A binder for this site on the DUF5659 domain-containing protein from Clostridium must reconcile two kinds of chemistry. One target helix presents a stripe of leucines bordered by charged side chains, while the neighboring strands and loops mix acids and bases with a few aliphatic groups. The binder, an 87-residue miniprotein of two helices, has to cover the nonpolar surface without stranding charges.

Target sequence: MDKIELENRQKKLLKELDAELEKLNKKLLRELGERKMDREIKIVNRGKVAYLYTNGIFEDRVEKIERNGQEMYAFVYKMNEELQKLLNEFDKDIELKKYNASFKHVALAVKKCKAQE

Starting binder sequence: SRELLRKAQRSLRFGQNQYRVVTANMKKVAEEAAAVAERAAYADDDDAGEIADSKRQFARSMSKLTGIATGLTRVMTKLRKLIKQLQ

Folding the sequences together gives this model.
Amino acid sequence: MDKIELENRQKKLLKELDAELEKLNKKLLRELGERKMDREIKIVNRGKVAYLYTNGIFEDRVEKIERNGQEMYAFVYKMNEELQKLLNEFDKDIELKKYNASFKHVALAVKKCKAQE
Amino acid sequence: SRELLRKAQRSLRFGQNQYRVVTANMKKVAEEAAAVAERAAYADDDDAGEIADSKRQFARSMSKLTGIATGLTRVMTKLRKLIKQLQ
């Protein structure tokens, strides 16, 4: 293989590798965009919804959904960086979760009392 | 030949930068997944669907990032071989 033919093969290889890098870059940018942008999140946990209201974050809409044969009301939000931070803060707040669970216990006790009527 | 070496070196640096972004995001996804796993101790019926959705989304994200990382490693290996030939 002469010197000119070798160099032409090396140029072709680099061009192919650059094309592959561009394809991988497009996949990466698409994945990063999908993690950050216009993705909807549906929340049925009313304690979490109340936490978001307290922080000035309101739903785009409320939808009826079905999970495990039960109709539920999902609060739908557009995901963004601020919402993600608030959801992470809610997830880490163990004492608030205990309070919300206790409040739910009260509601169930009332429901049980009504059902005995 | 010298110009080809410079182009190959630029391409390698670009791939290395992409790889750093991929691994940083894989770390973020892993941290988010750990937070969801810790949350599961307090989960009730209202959270079960959201938790399952989050786990599925993090697994999807990790799989895609891993595939990109694998592809970048393959391309960077070939670029290093090419650069060695050109030096």

Nothing here comes from an assay: every structure and every effect on binding is a model's prediction.

At the outset, binder L4, A8, V21, V22, I68, L72, V75, L79 and L82 line the stripe formed by target L14, L17, L21, L24 and L28. The acidic region around the binder's connecting loop faces target K48, R67 and K104. Each step applies several binder mutations to the current lead, initially the starting design, and they are carried forward only if the variant outperforms it.

Step 1. Under F14V/E32Y/E50I/L79Y, predicted affinity holds steady. The tyrosine at 79 reaches beyond target L17 to L14 and L21 and hydrogen-bonds to D18, while the smaller valine at 14 loses target N25. Binder Y32 and I50 trade salt bridges with target R35 and K48 for packing against M79/Q84 and V44, respectively. Gains and losses may cancel.

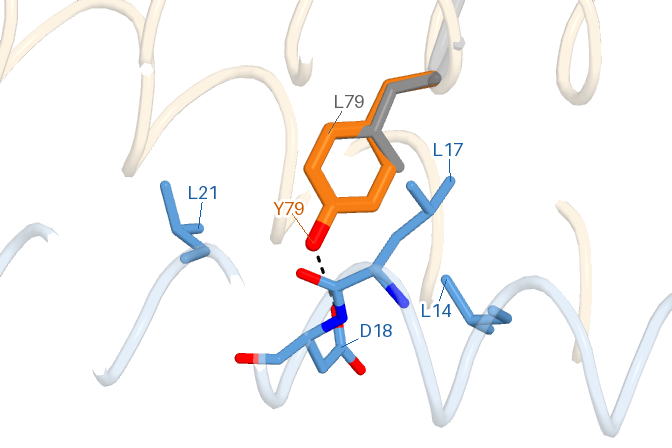
L79Y beside target L14, L17, D18 and L21, with the old binder laid onto the new pose; the old side chain is gray, the new one orange and the target blue. The close-ups each come from a single predicted structure, whose polar contacts are dashed; only those that persist from model to model count as bonds in the text.

Step 2. Model output for Q18K/Y42R/S61A/L72K: severely impaired binding. The variant cannot be placed reliably, so only the former contacts are informative. Binder Q18 and L72 lay against target L28 and L24, Y42 touched target I94, and S61 hydrogen-bonded to target E31. Driving lysines into the leucine stripe is a plausible cause, since burying a charge is costly, but no mutation is isolated.

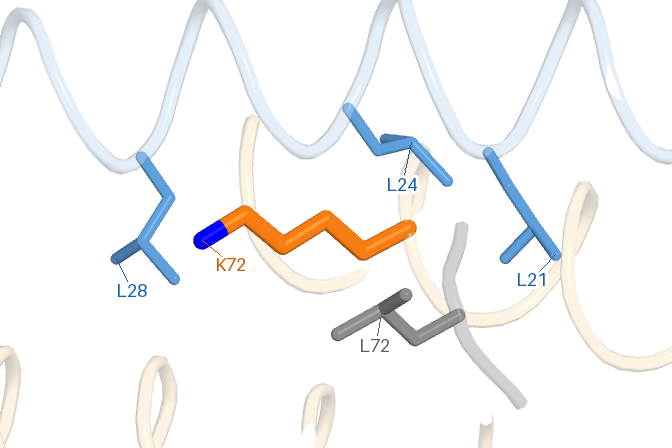
L72K near target L21, L24 and L28, with the variant laid onto the earlier design's pose.

Step 3. Modeling suggests that, upon L4N/R60K/L82V, the binder retains its affinity. The asparagine at 4 keeps target L14 but loses Q10 and K11, and the valine at 82 exchanges target Q10 for L13. Neither residue at binder position 60 makes a stable contact. This end of the stripe appears to tolerate less hydrophobic bulk.

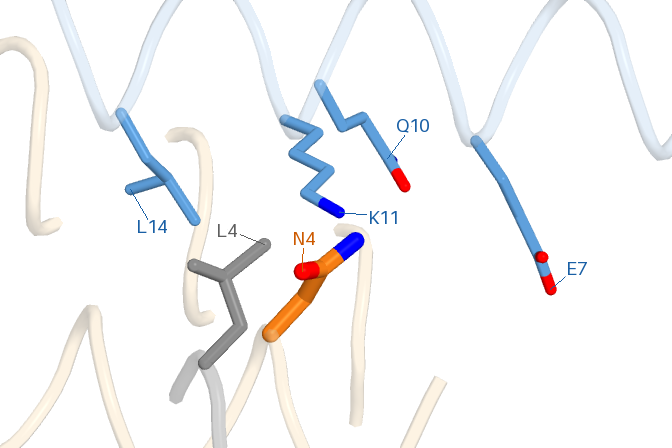
L4N with target E7, Q10, K11 and L14.

Step 4. In silico, the affinity of K7Y/A8L/Q18N/R60Y is on par with the current lead. Binder N18 stays against target L28 and adds a hydrogen bond to N25. Binder L8 meets target L14 as the alanine did, while binder L82 loses that contact. The new tyrosines hardly engage the target, so their bulk probably buries little.

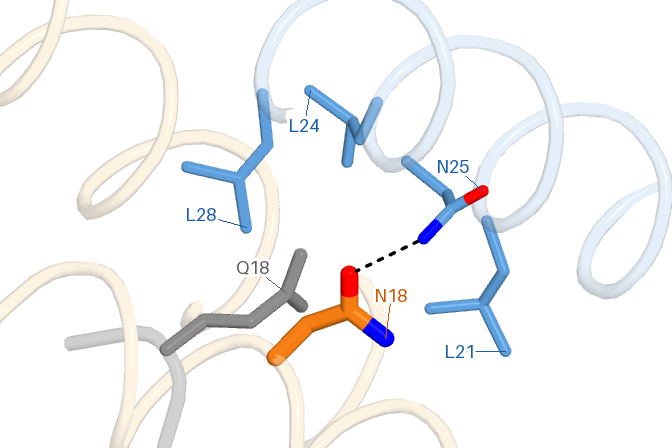
Q18N with target L21, L24, N25 and L28.

Step 5. Under D46A/G49A/L65A/G71P, computed affinity is essentially unchanged. The alanine at 46 forfeits the salt bridge to target K104, and the one at 65 no longer reaches target E31. Binder A49 and P71 make closer contact with target R67 and L24, respectively. These may compensate, although proline normally strains a helix.

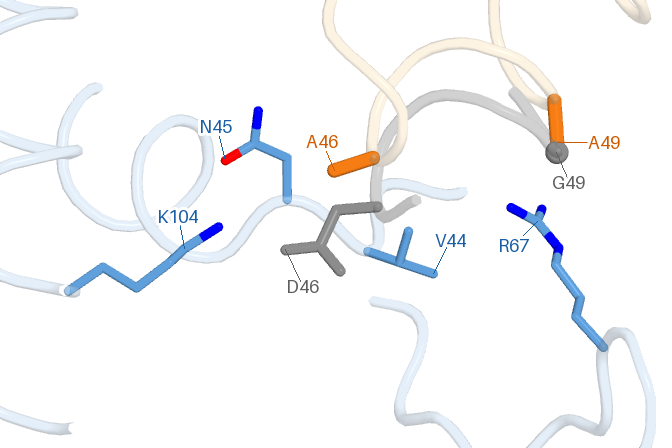
D46A and G49A with target V44, N45, R67 and K104.

Step 6. Model output for S11D/F14L/I68R/L86R: binding about the same. Binder D11 replaces a hydrogen bond to target D18 with a like-charge approach, and the leucine at 14 only grazes target L21. Binder R68 keeps the packing against target K27 and L28 and pairs with E31, which may offset its proximity to the positive K27. Binder R86 hydrogen-bonds to target Q10.

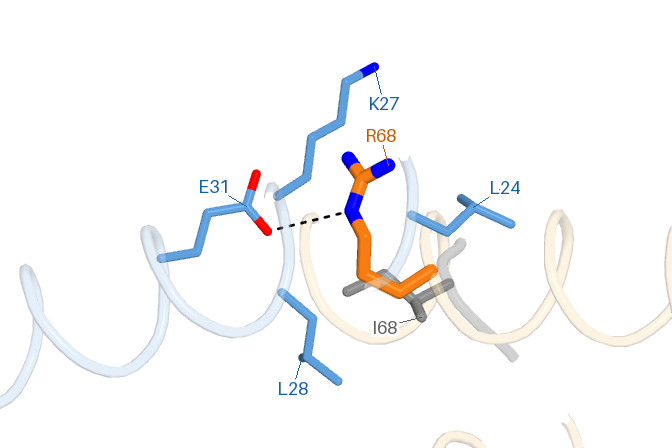
I68R with target L24, K27, L28 and E31.

Step 7. Modeling suggests that L4Y/D47S/R60K/V75Y leaves affinity where it was. Binder Y75 covers the same target residues as the valine, L17, E20 and L21, suggesting spare room here. Binder Y4 hydrogen-bonds to target K11, S47 switches its hydrogen bond from target N45 to K48, and K60 remains unengaged.

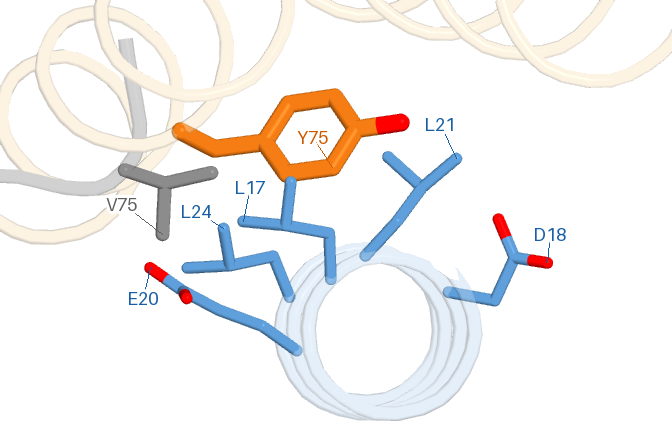
V75Y with target L17, D18, E20, L21 and L24.

Step 8. In silico, Y42D/S61T/Q85S matches the current lead in affinity. Binder D42 gives up the ring's contact with target I94 and merely skims K97. Binder T61 loses the hydrogen bond to target E31, whereas S85 preserves the one to target Q10. Neither lost contact seems essential in this background.

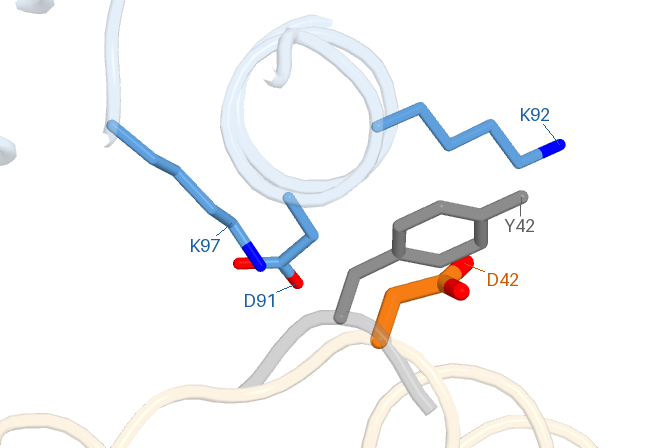
Y42D near target D91, K92 and K97, with the old binder laid onto the new pose.

Step 9. Under D46E/V75Q/L82I, predicted affinity stays level. The longer acid at 46 keeps the contact with target N45 and the salt bridge to K104. Binder Q75 retains target E20 and L21 but releases L17, and I82 shifts from target Q10 and L14 to L13. Position 75 thus seems to accept a polar group.

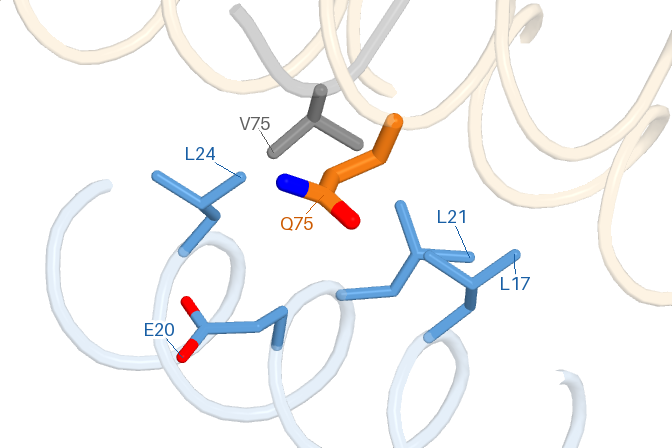
V75Q with target L17, E20, L21 and L24.

Step 10. Model output for Q18M/V21A/V75I: unaltered binding. Binder M18 leaves target L28 to lie across L21, L24 and N25, and I75 adds target L24 to the valine's contacts. Binder A21, however, nearly loses target L28. Hydrophobic coverage may simply be redistributed along the stripe.

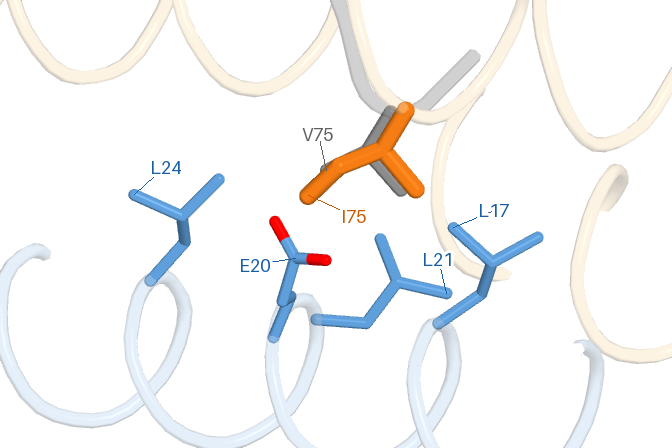
V75I with target L17, E20, L21 and L24.

Step 11. Modeling suggests that, upon F14A/D44E/Q57N, the binder keeps its affinity. Removing the ring at 14 abolishes contact with target L21 and N25, so that packing appears dispensable. Binder E44 moves its salt bridge from target K104 to K97 and hydrogen-bonds to N45. Binder N57, like the glutamine, only brushes target R39.

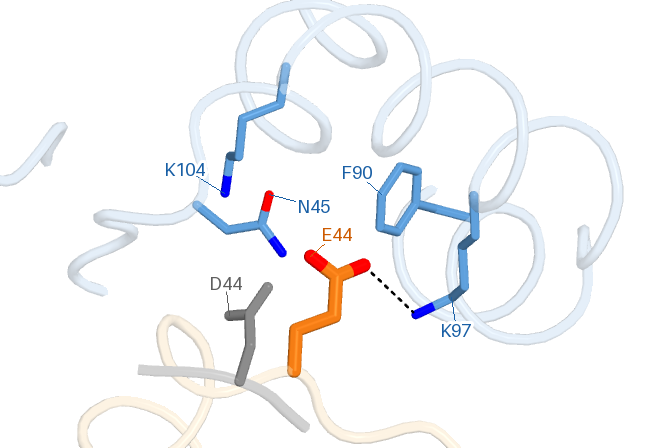
D44E with target N45, F90, K97 and K104.

Step 12. In silico, the affinity of N25L/L65M/V75R is comparable to that of the current lead, still the starting design. Binder R75 retains contact with target L17, E20 and L21, presumably through its aliphatic stem. The leucine at 25 adds target R35 to the existing L32 contact, while binder M65 loses target E31.

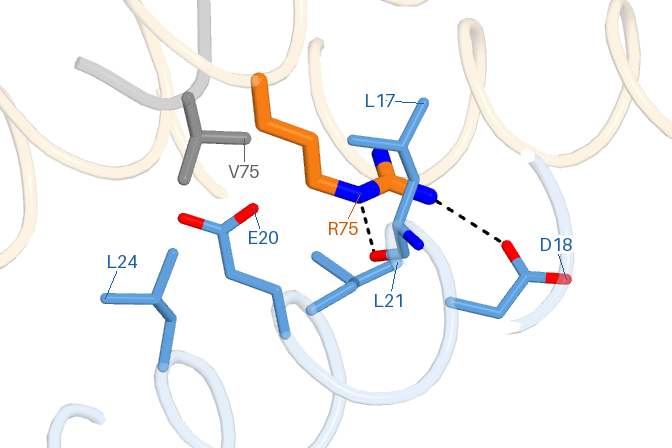
V75R with target L17, D18, E20, L21 and L24.

Step 13. Under D46E/S54L/F58N, predicted affinity goes up, and the variant becomes the current lead. Two previously idle positions engage: binder L54 rests against the nonpolar strand residue I41 of the target, and N58 hydrogen-bonds to target R35. Binder E32 and E38 also gain salt bridges to target R39 and K92, respectively. Binder E46 keeps the aspartate's contacts and brought no evident gain in step 9, so positions 54 and 58 are the likelier contributors.

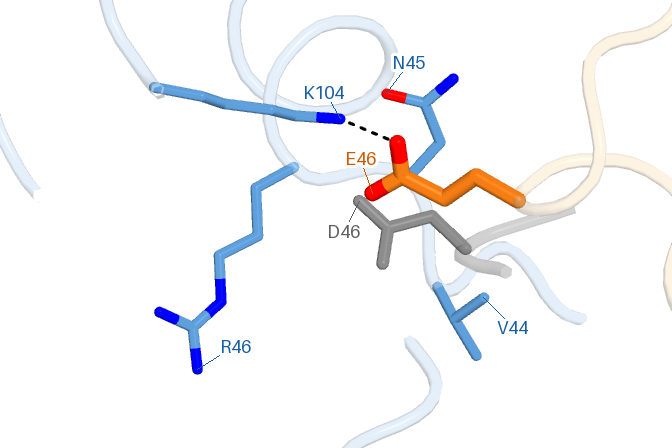
D46E with target V44, N45, R46 and K104.

Step 14. Model output for F14R/N25H/A35S/Y42G: improved binding, so all four mutations join the current lead. The arginine at 14 exchanges packing against target L21 and N25 for a salt bridge to D18, an acid bordering the stripe. Binder H25 keeps target L32, S35 lightly touches target N88, and G42 sheds the tyrosine's contacts around target D91, K92 and K97. Elsewhere, binder S1 bonds to target E7 and K64 pairs with target E31, while salt bridges to target K92 and R67 disappear. No single change can be credited.

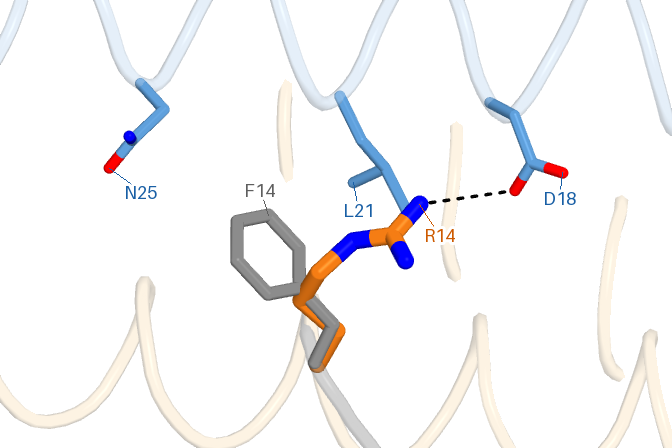
F14R with target D18, L21 and N25.

Step 15. Modeling suggests that, upon R14F/Q18M/E46D, the binder holds its affinity, so the current lead stands. The restored phenylalanine loses the bridge to target D18 but regains L21 and N25, and binder M18 spreads over target L21, L24 and N25. Either acid at 46 pairs with target K104. The bridge from 14 is therefore either minor or replaceable by nonpolar contact.

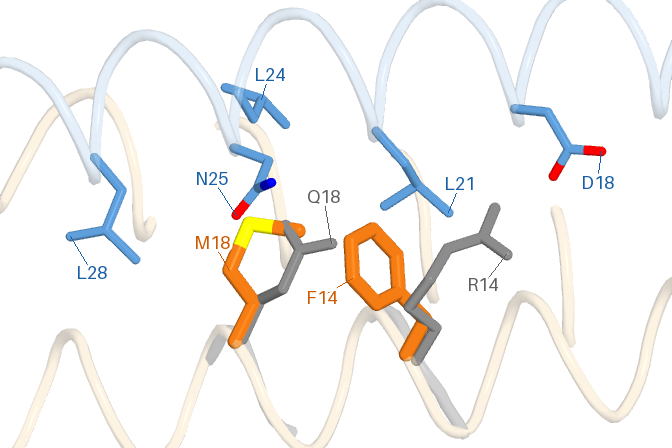
Q18M and R14F with target D18, L21, L24, N25 and L28.

Step 16. In silico, the affinity of K7R/D47I/N58Q/L82I declines relative to the current lead. Binder I47 cannot maintain the hydrogen bond to target N45 or the salt bridge to K48. Binder Q58 loses target R35, and L54 parts from target I41. These losses seem to outweigh a new bridge from binder R7 to target D18. Binder I82 shifts to target L13, as it did without apparent cost in step 9.

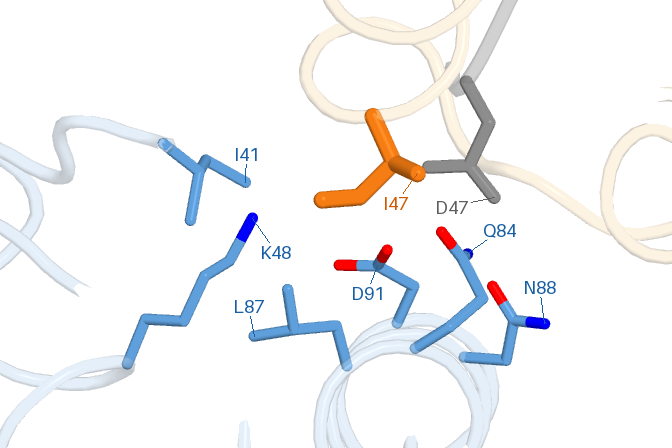
D47I near target I41, K48, Q84, L87, N88 and D91, with the old binder laid onto the new pose.

Step 17. Under H25V/R39Y/G71F/V75L, predicted affinity drops sharply. Binder Y39 gives up the salt bridge to target D91, instead contacting I41 and L87 and hydrogen-bonding to K48, while binder E50 loses target I41. Binder V25 keeps target L32, F71 meets target L24, and L75 releases target L17. The ring at 39 may disturb the charged network, but the D91 bridge also vanished in step 1 without a net penalty. The contacts do not account for so large a fall.

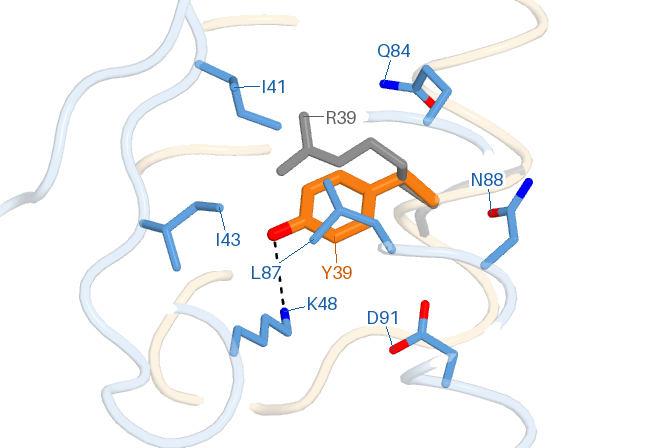
R39Y near target I41, I43, K48, Q84, L87, N88 and D91, with the old binder laid onto the new pose.

Step 18. Model output for R14K/Q57W/K64H/Q85T: impaired binding. In the current lead, binder Q57 hydrogen-bonds to target R39 and the E40 backbone, whereas tryptophan only leans against R39. Binder N58 loses target R35 as well. Binder H64 replaces salt bridges to target E31 and E34 with a hydrogen bond to E31, K14 fails to hold target D18, and T85 loses its bond to target Q10. The combined loss of polar pairing is a likely cause.

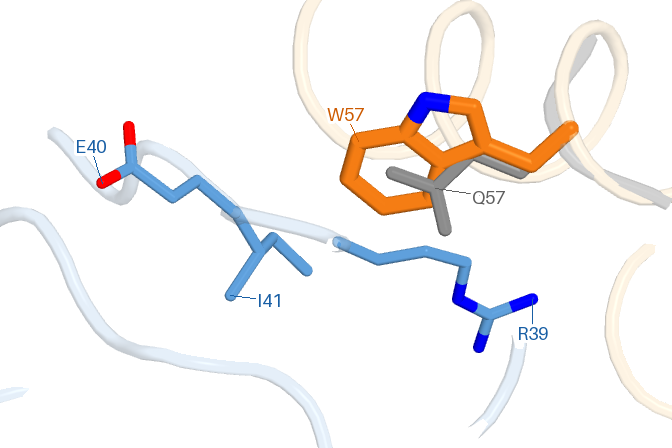
Q57W with target R39, E40 and I41.

Step 19. Modeling suggests that, upon D44S/L54S/S61E, the binder loses affinity. Binder S54 no longer reaches target I41. Binder E61 forms salt bridges with target R35 and R39 but sits close to the like-charged E31, to which the serine hydrogen-bonded, and binder Q57 loses its hydrogen bonds. Position 44 has no stable contact before or after, so the changes at 54 and 61 are the more probable causes.

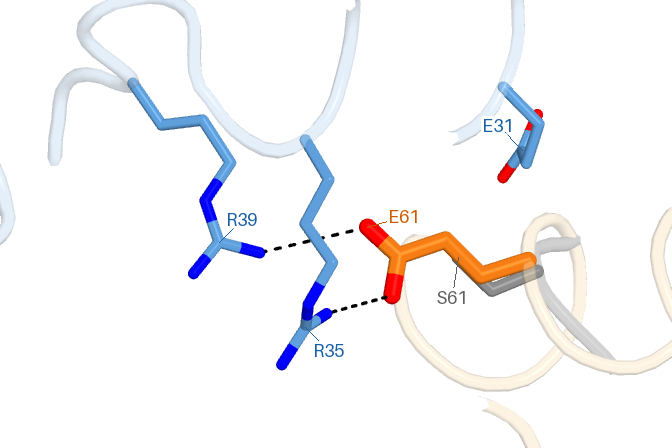
S61E with target E31, R35 and R39.

The best design is the lead from step 14, which carries F14R/N25H/A35S/Y42G/D46E/S54L/F58N. It is predicted to bind far better than the starting design, with a confidently modeled interface.

Final binder sequence: SRELLRKAQRSLRRGQNQYRVVTAHMKKVAEEAASVAERAAGADDEDAGEIADLKRQNARSMSKLTGIATGLTRVMTKLRKLIKQLQ

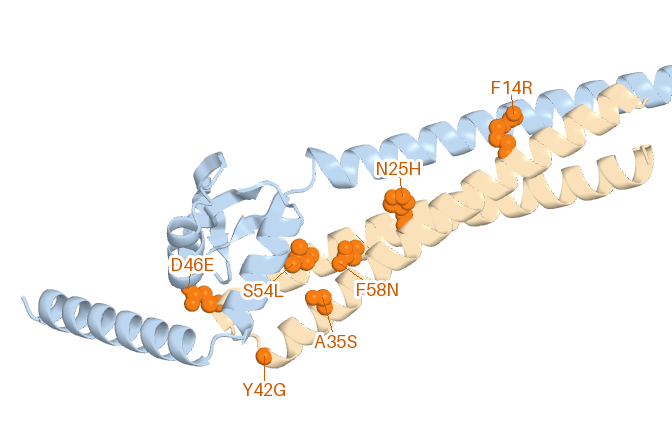
The whole final complex, with the target pale blue, the binder pale orange and side chains that differ from the start as orange spheres.

The predictions favor a binder that covers the target's leucine stripe with nonpolar side chains, as binder positions 4, 8, 21, 22, 68, 72, 75, 79 and 82 do. Several of these tolerate other chemistry, notably 75, but extra bulk along the stripe brings no evident gain. Position 14 can either pair with target D18 or pack against target L21.

The more discriminating region appears to lie around target E31, R35, R39 and I41. Here the models favor leucine at binder 54 against target I41, asparagine at 58 for target R35, and glutamine at 57 for target R39 and the E40 backbone. They also favor a small hydroxyl at 61 between target E31 and R35, and lysine at 64 for target E31 and E34. Nearby, the best design places acids at 32, 46, 47 and 50 against target arginines and lysines, and arginine at 39 against target D91.

Changes to avoid, each seen only alongside other mutations, are lysines at binder 18 and 72, a hydrophobe at 47, an acid at 61, aromatic rings at 39 or 57, and loss of the contacts made by 54 and 58.